The target was the formyl transferase C-terminal domain-containing protein from Kribbella pittospori.

Target sequence: MLSECLDEAVPRLVAGEAGEDQDPARASEAPFFTEEEKLLDLAVPAAEIRRKAAALNVTSPQAQVRVGDTTHVISRTDPADGGSGGAPGTVLAEHDDGWTIQTADHPLRFTRG

Starting minibinder sequence: SFEYFDENVFYYIYLLYLNIRRQAEDDEDLEVEIFARAERDGDRINYRLEFIIISGDRTRIMTFEFSLPA

Here is the predicted structure of the unmutated complex.
């Protein structure tokens, strides 16, 4: 794996294909993530949240954010103006199309997908 | 060549890798090797990812395919 994508030792990432000597390949499998994996952790820096949301949403909107007792799928994040507004997860503003929520360092605007 | 792989696609591959590791959480001997290729087909880029998963003396291949706008 390229070092820019990883926090610890990981397997090799190789351009190309695995080769013809492998066991018969299984049918193509759609990527799946658990609900826990799709739920964004807001107690981390905004840049990390944006990176994970963009990656989860590569093929279709899958990233989720919890607002109150309800989980919402989001399609994008954007930097938000303003200073710190409390603990990570604090909803700073509600919009027609989403929310501005505090993270570990900066607020982010989340757009409902 | 990783011509069609941007930061988002690389991080997506990493998230898939973490998902595979989590599903095999008790296998300390687990090894994963990842082969990735992309090919332009008109206004789309077709991606094929192959995760070679080695657990002891057994090997599995998990394949993920998807397309993105060029």
């Amino acid at each position: 794996m390229l070092s820019e994508c990883l926090d610890e030792a990981v397997p090799r990432l190789v351009a190309g294909e695995a080769g013809e000597d492998q066991d018969p390949a299984r049918a193509s499998e759609a990527p799946f993530f658990t609900e826990e994996e799709k739920l964004l952790d807001l107690a981390v820096p905004a840049a990390e949240i944006r990176r994970k949301a963009a990656a989860l949403n590569v093929t279709s909107p899958q990233a989720q954010v919890r607002v109150g007792d309800t989980t919402h799928v989001i399609s994008r994040t954007d930097p938000a103006d303003g200073g710190s507004g409390g603990a990570p997860g604090t909803v700073l503003a509600e919009h027609d199309d989403g929310w501005t929520i505090q993270t570990a360092d900066h607020p982010l605007r989340f757009t409902r997908g | 060549s990783f011509e069609y792989f941007d930061e988002n696609v690389f991080y997506y591959i990493y998230l898939l890798y973490l998902n595979i590791r989590r599903q095999a959480e008790d296998d300390e001997d687990l090894e994963v090797e990842i082969f990735a290729r992309a090919e332009r087909d008109g206004d789309r880029i077709n991606y094929r990812l192959e995760f070679i998963i080695i657990s002891g003396d057994r090997t599995r291949i998990m394949t993920f395919e998807f397309s993105l706008p060029a």

All structures and binding outcomes here were predicted, with no experimental measurements behind them.

The mutant F2->R + L16->Q was predicted to be strongly unfavorable for binding. In the starting binder, loop residue F2 lay against target L13, V14 and A15, and helix residue L16 against target F33. The mutant could not be placed reliably, perhaps because both nonpolar contacts had received polar side chains.

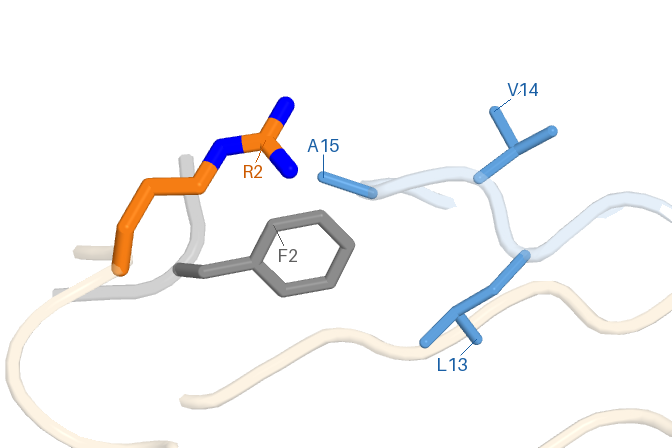
F2->R overlaid on the earlier pose, with the old side chain gray, the new one orange and target L13, V14 and A15 blue. Dashes in these pictures mark polar contacts in a single prediction; the text follows the consensus of the predictions, so the two can differ.

Predicted affinity following Y12->F + T59->R turned out higher, and this mutant became the incumbent. On the helix, F12 kept the contacts with target F33, A55, V58 and T59, a largely nonpolar patch that may not need a hydroxyl. On strand 3, R59 turned a marginal contact with target Q22 into a hydrogen bond. Either mutation could have contributed.

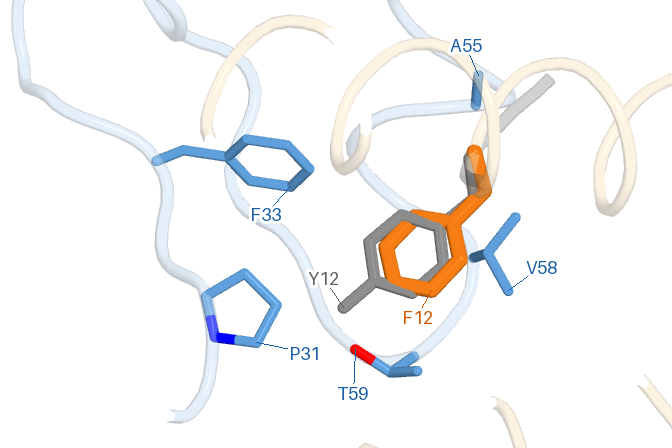
Y12->F beside target P31, F33, A55, V58 and T59.

For F2->L + R37->S + F51->W, the computed verdict was a severely impaired binder. F2 had touched target L13 to A15, R37 on strand 1 had formed a salt bridge with target E17, and F51 on strand 2 had grazed target P31. The binder shifted, and none of the replacements held a steady contact.

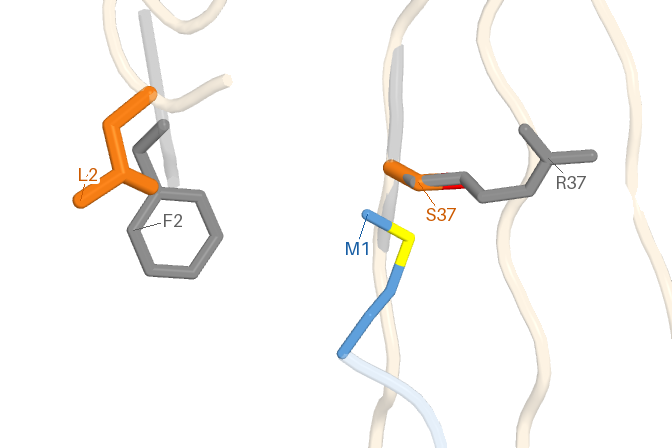
F2->L and R37->S with target M1, the old binder overlaid on the new pose.

Relative to the incumbent, Y11->F + R60->N made the modelled interaction much weaker. Helix residue Y11 had contacted target L2, R51, K52 and A55, while R60 on strand 3 had paired with target E29. No dependable pose remained, which could reflect loss of the hydroxyl, the salt bridge or both.

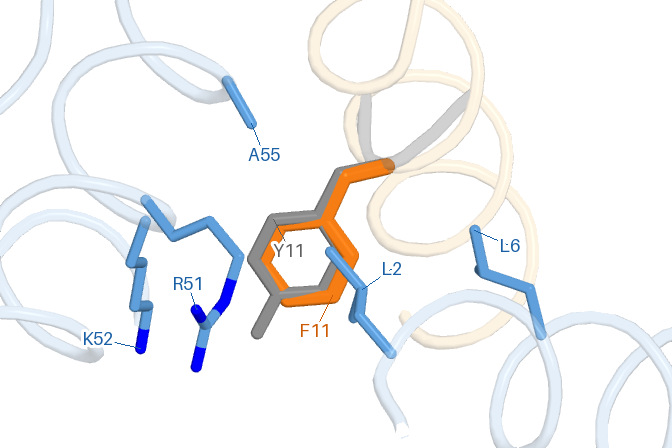
Y11->F overlaid on the earlier pose, near target L2, R51, K52 and A55.

Under E7->N + F35->M + R59->T, the predicted interface became weaker. Helix position 7 lost target L2, and position 59 lost its hydrogen bond to target Q22. On strand 1, F35 had spanned target V14, G16, E17 and A18, whereas methionine reached only G16.

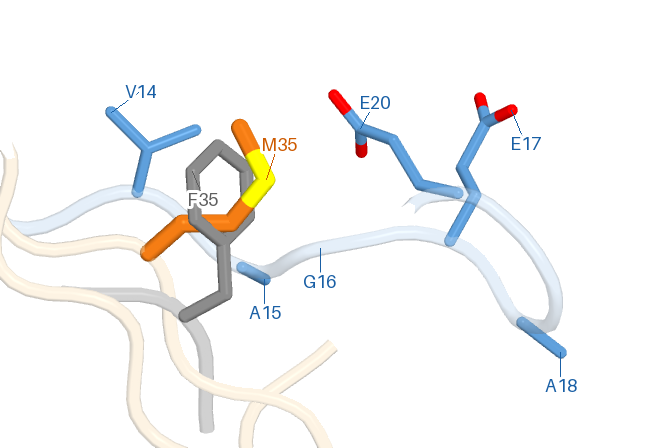
F35->M beside target V14 to A18.

The effect of Y14->A + R60->E was predicted to be unfavorable. Helix position 14 exchanged target A9 for C5 while keeping L6, and the reversed charge at position 60 paired with target R26 instead of E29. Binder Y11 and F12 both lost target A55, suggesting a less well seated helix.

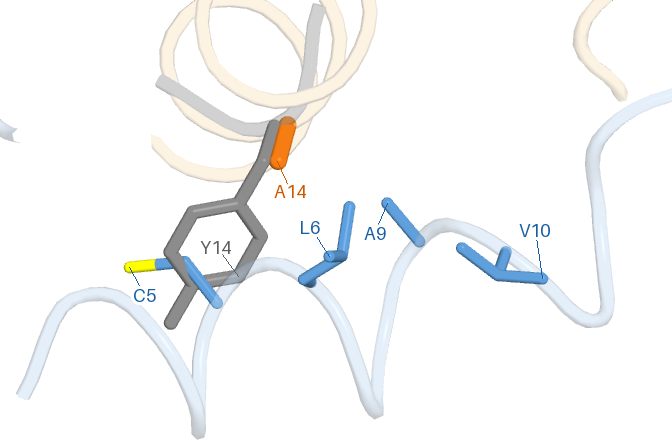
Y14->A beside target C5, L6, A9 and V10.

Computed affinity following D57->R turned out lower. Neither side chain at this loop position touched the target steadily. Binder I61 lost target R26, but the contacts offered no clear explanation.

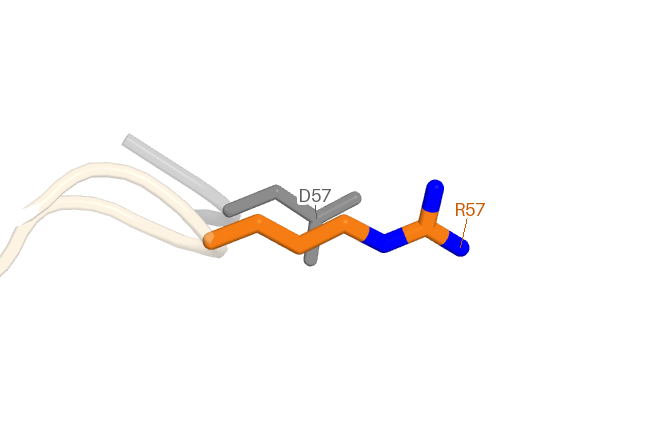
D57->R, with no target residue close enough to draw.

The I13->R + I20->M + A36->V mutant was predicted to be a greatly impaired binder. On the helix, I13 had brushed target L13 and I20 had rested on target P31, while A36 on strand 1 had made backbone hydrogen bonds to target V14 and G16. Added charge or bulk may explain why no reliable pose emerged.

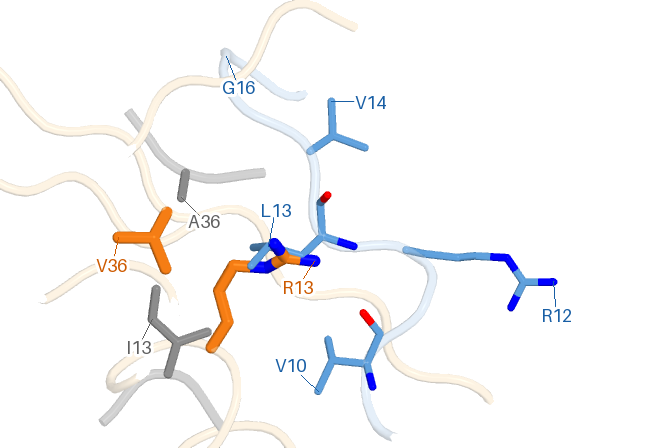
A36->V and I13->R overlaid on the earlier pose, near target V10, R12, L13, V14 and G16.

Compared with the incumbent, A36->E made the predicted interaction much weaker. The backbone pairing with target V14 and G16 gave way to an uncertain placement. Although those bonds did not involve the side chain, such close pairing probably left little room for a larger, charged residue.

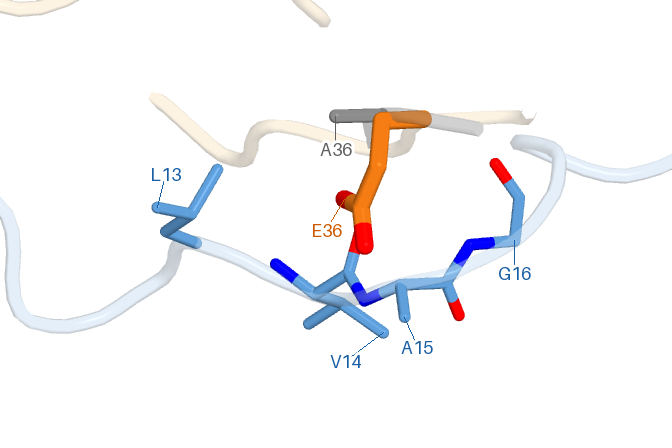
A36->E overlaid on the earlier pose, beside target L13 to G16.

Under L68->F, the modelled interface became far weaker. L68 on strand 3 had sat against target V58, and the mutant could not be positioned with confidence. Both side chains are hydrophobic, so the ring's size or shape was the likely problem.

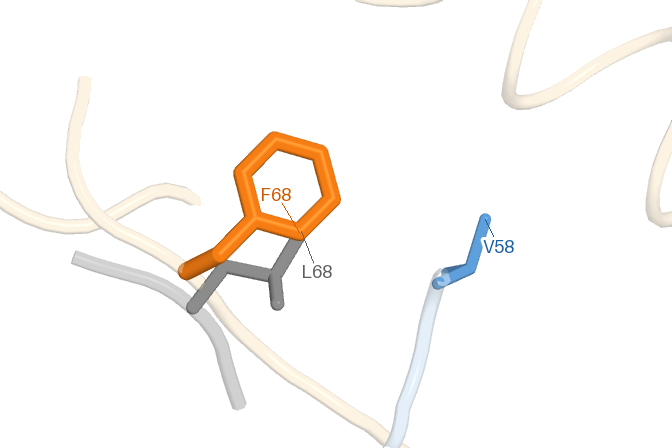
L68->F beside target V58.

The computed effect of F10->M + F12->Y was strongly unfavorable for binding. Both helix positions kept their partners, with M10 adding target L2 to L6 and L13. Elsewhere, binder F2, L15 and L16 lost target V14, K52 and P31, respectively. A cost for restoring the hydroxyl would fit the earlier gain with F12, but neither mutant isolated it.

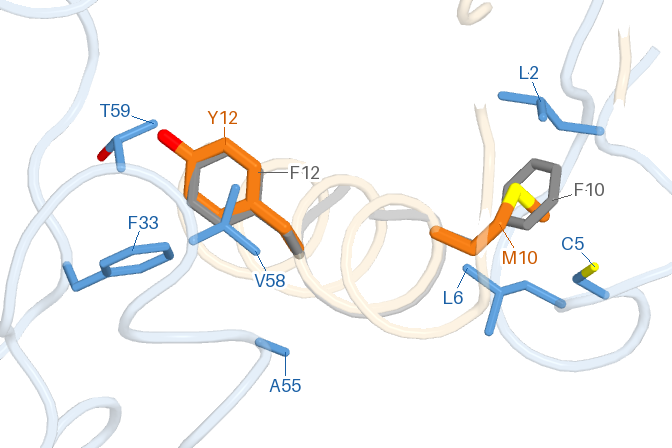
F10->M and F12->Y among target L2, L6, F33, A55, V58 and T59.

Predicted affinity following F64->L turned out much higher, and the mutation was carried into the incumbent. This strand 3 position retained target P31. Binder L16 and Q23 gained contact with target F32, and binder N19 exchanged a hydrogen bond to target E37 for one to T34. The smaller side chain may have let the helix settle against this target loop.

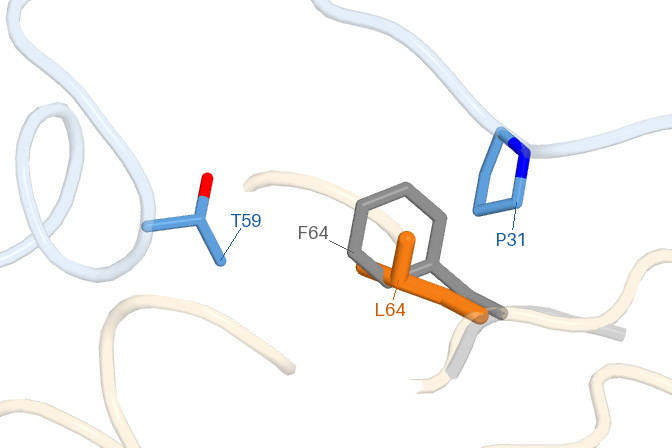
F64->L beside target P31 and T59.

For L16->Q + D57->R, the predicted verdict was a severely impaired binder. L16 had covered target P31, F32 and F33, while D57 had no steady partner, and the mutant had no trustworthy pose. A polar amide plausibly suited those rings poorly, although D57->R had also been detrimental alone.

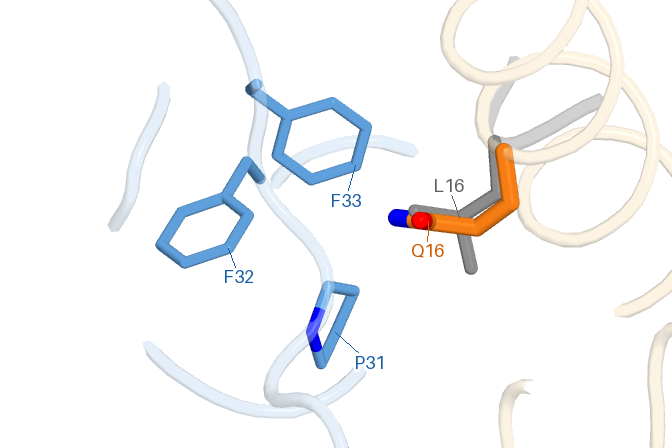
L16->Q beside target P31, F32 and F33.

Relative to the incumbent, F2->R + N19->S + F35->R made the modelled interaction stronger, and all three mutations were kept. The binder shifted, and the arginines gave up the phenylalanines' packing along target L13 to A18. On the helix, S19 hydrogen-bonded to target E37 and the F32 backbone, replacing asparagine's bonds to target T34. Binder Q23 also bonded to the target F32 backbone and touched T34. This polar network may have outweighed the lost packing, though no single mutation could be credited.

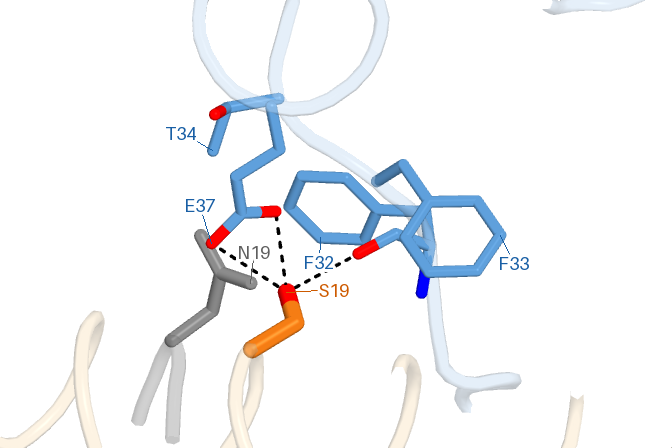
N19->S beside target F32, F33, T34 and E37.

Under L16->Q + T63->I, the computed interface became weaker. In a shifted pose, Q16 kept target F33 but lost P31. On strand 3, T63 had paired with the backbone of target E29, whereas I63 merely grazed target A27. Either loss could have loosened the hold on this loop.

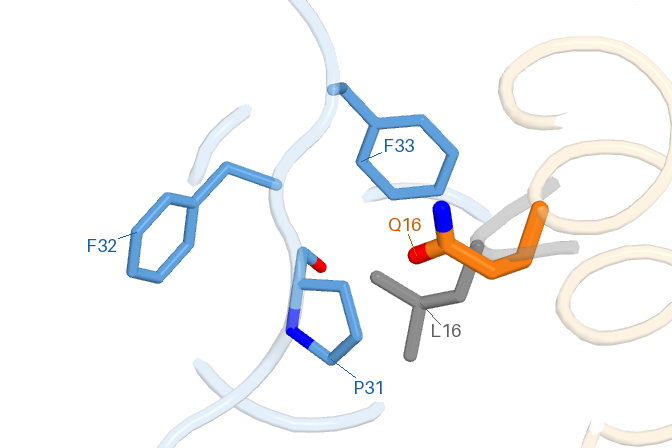
L16->Q near target P31, F32 and F33.

The effect of F5->Y + F51->L was predicted to be strongly unfavorable. Loop position 5 had no steady partner before or after, while position 51 moved from target P31 to F32 as the binder shifted. These modest changes did not explain the size of the decline.

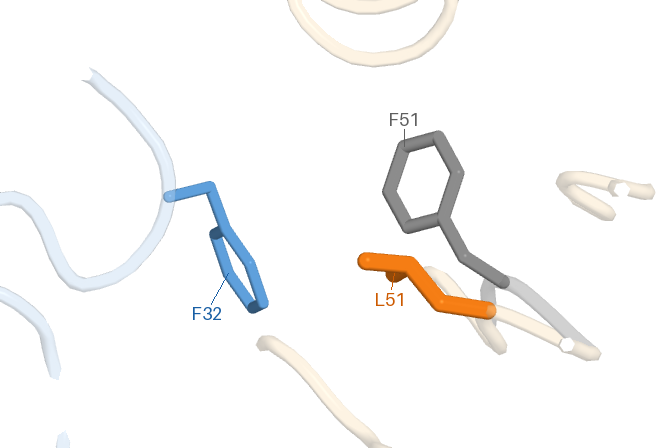
F51->L beside target F32, the old binder overlaid on the new pose.

Expected affinity following E33->W was essentially unchanged, and the incumbent was retained. The pose shifted, and tryptophan reached target R12 from a strand 1 position that had lacked a steady partner. This extra contact apparently brought little net benefit.

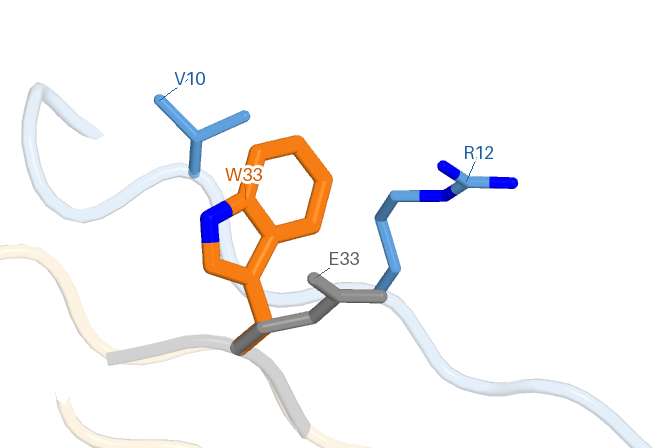
E33->W near target V10 and R12, the old binder overlaid on the new pose.

For R2->H + S19->A + R58->S, the computed verdict was a greatly impaired binder. Positions 2 and 58 had little or no target contact in either form. A19 touched target F33 but lacked serine's hydrogen bonds to target F32 and E37, and binder Q23 lost target T34. Disruption of this network was a plausible cause, though it was not tested alone.

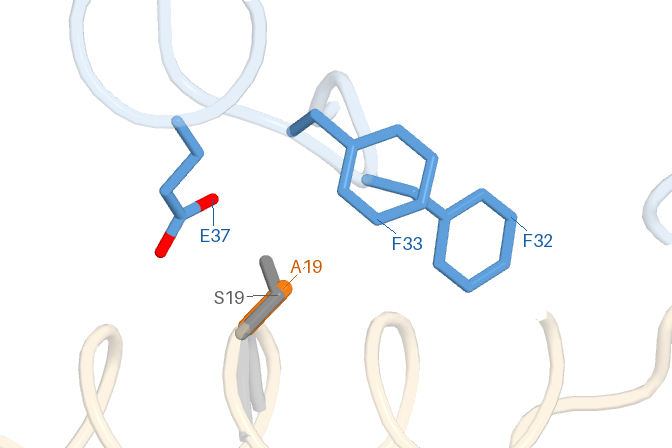
S19->A beside target F32, F33 and E37, the old binder overlaid on the new pose.

The best design combined F2->R + Y12->F + N19->S + F35->R + T59->R + F64->L. It had a confidently modelled interface and was predicted to bind far better than the starting design.

Final sequence: SREYFDENVFYFIYLLYLSIRRQAEDDEDLEVEIRARAERDGDRINYRLEFIIISGDRRRIMTLEFSLPA

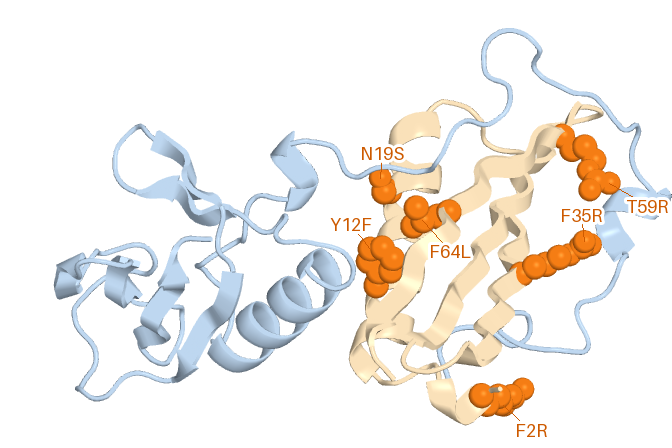
The whole final complex, with the target pale blue, the binder pale orange and side chains that differ from the start as orange spheres.

The predictions favored a binder helix with a largely hydrophobic face: F10 on target L2 and L6, Y11 on target R51, K52 and A55, and F12, L15 and L16 around target F33. Polar residues flanked this face. Binder E7 and R22 formed salt bridges with target R51 and E37, respectively, while binder S19 and Q23 hydrogen-bonded to the target F32 backbone. From the strands, nonpolar F51, M62 and L64 surrounded target P31, T63 paired with the backbone of target E29, and F66 and L68 covered target T59 and V58.

Single mutations gave the clearest predicted preferences: leucine over phenylalanine at binder positions 64 and 68, and avoidance of glutamate at 36 and arginine at 57, at least in the earlier pose. Combined mutants argued less directly against glutamine at binder position 16, tyrosine at 12, replacing F51 and removing the hydrogen-bonding side chain at 19.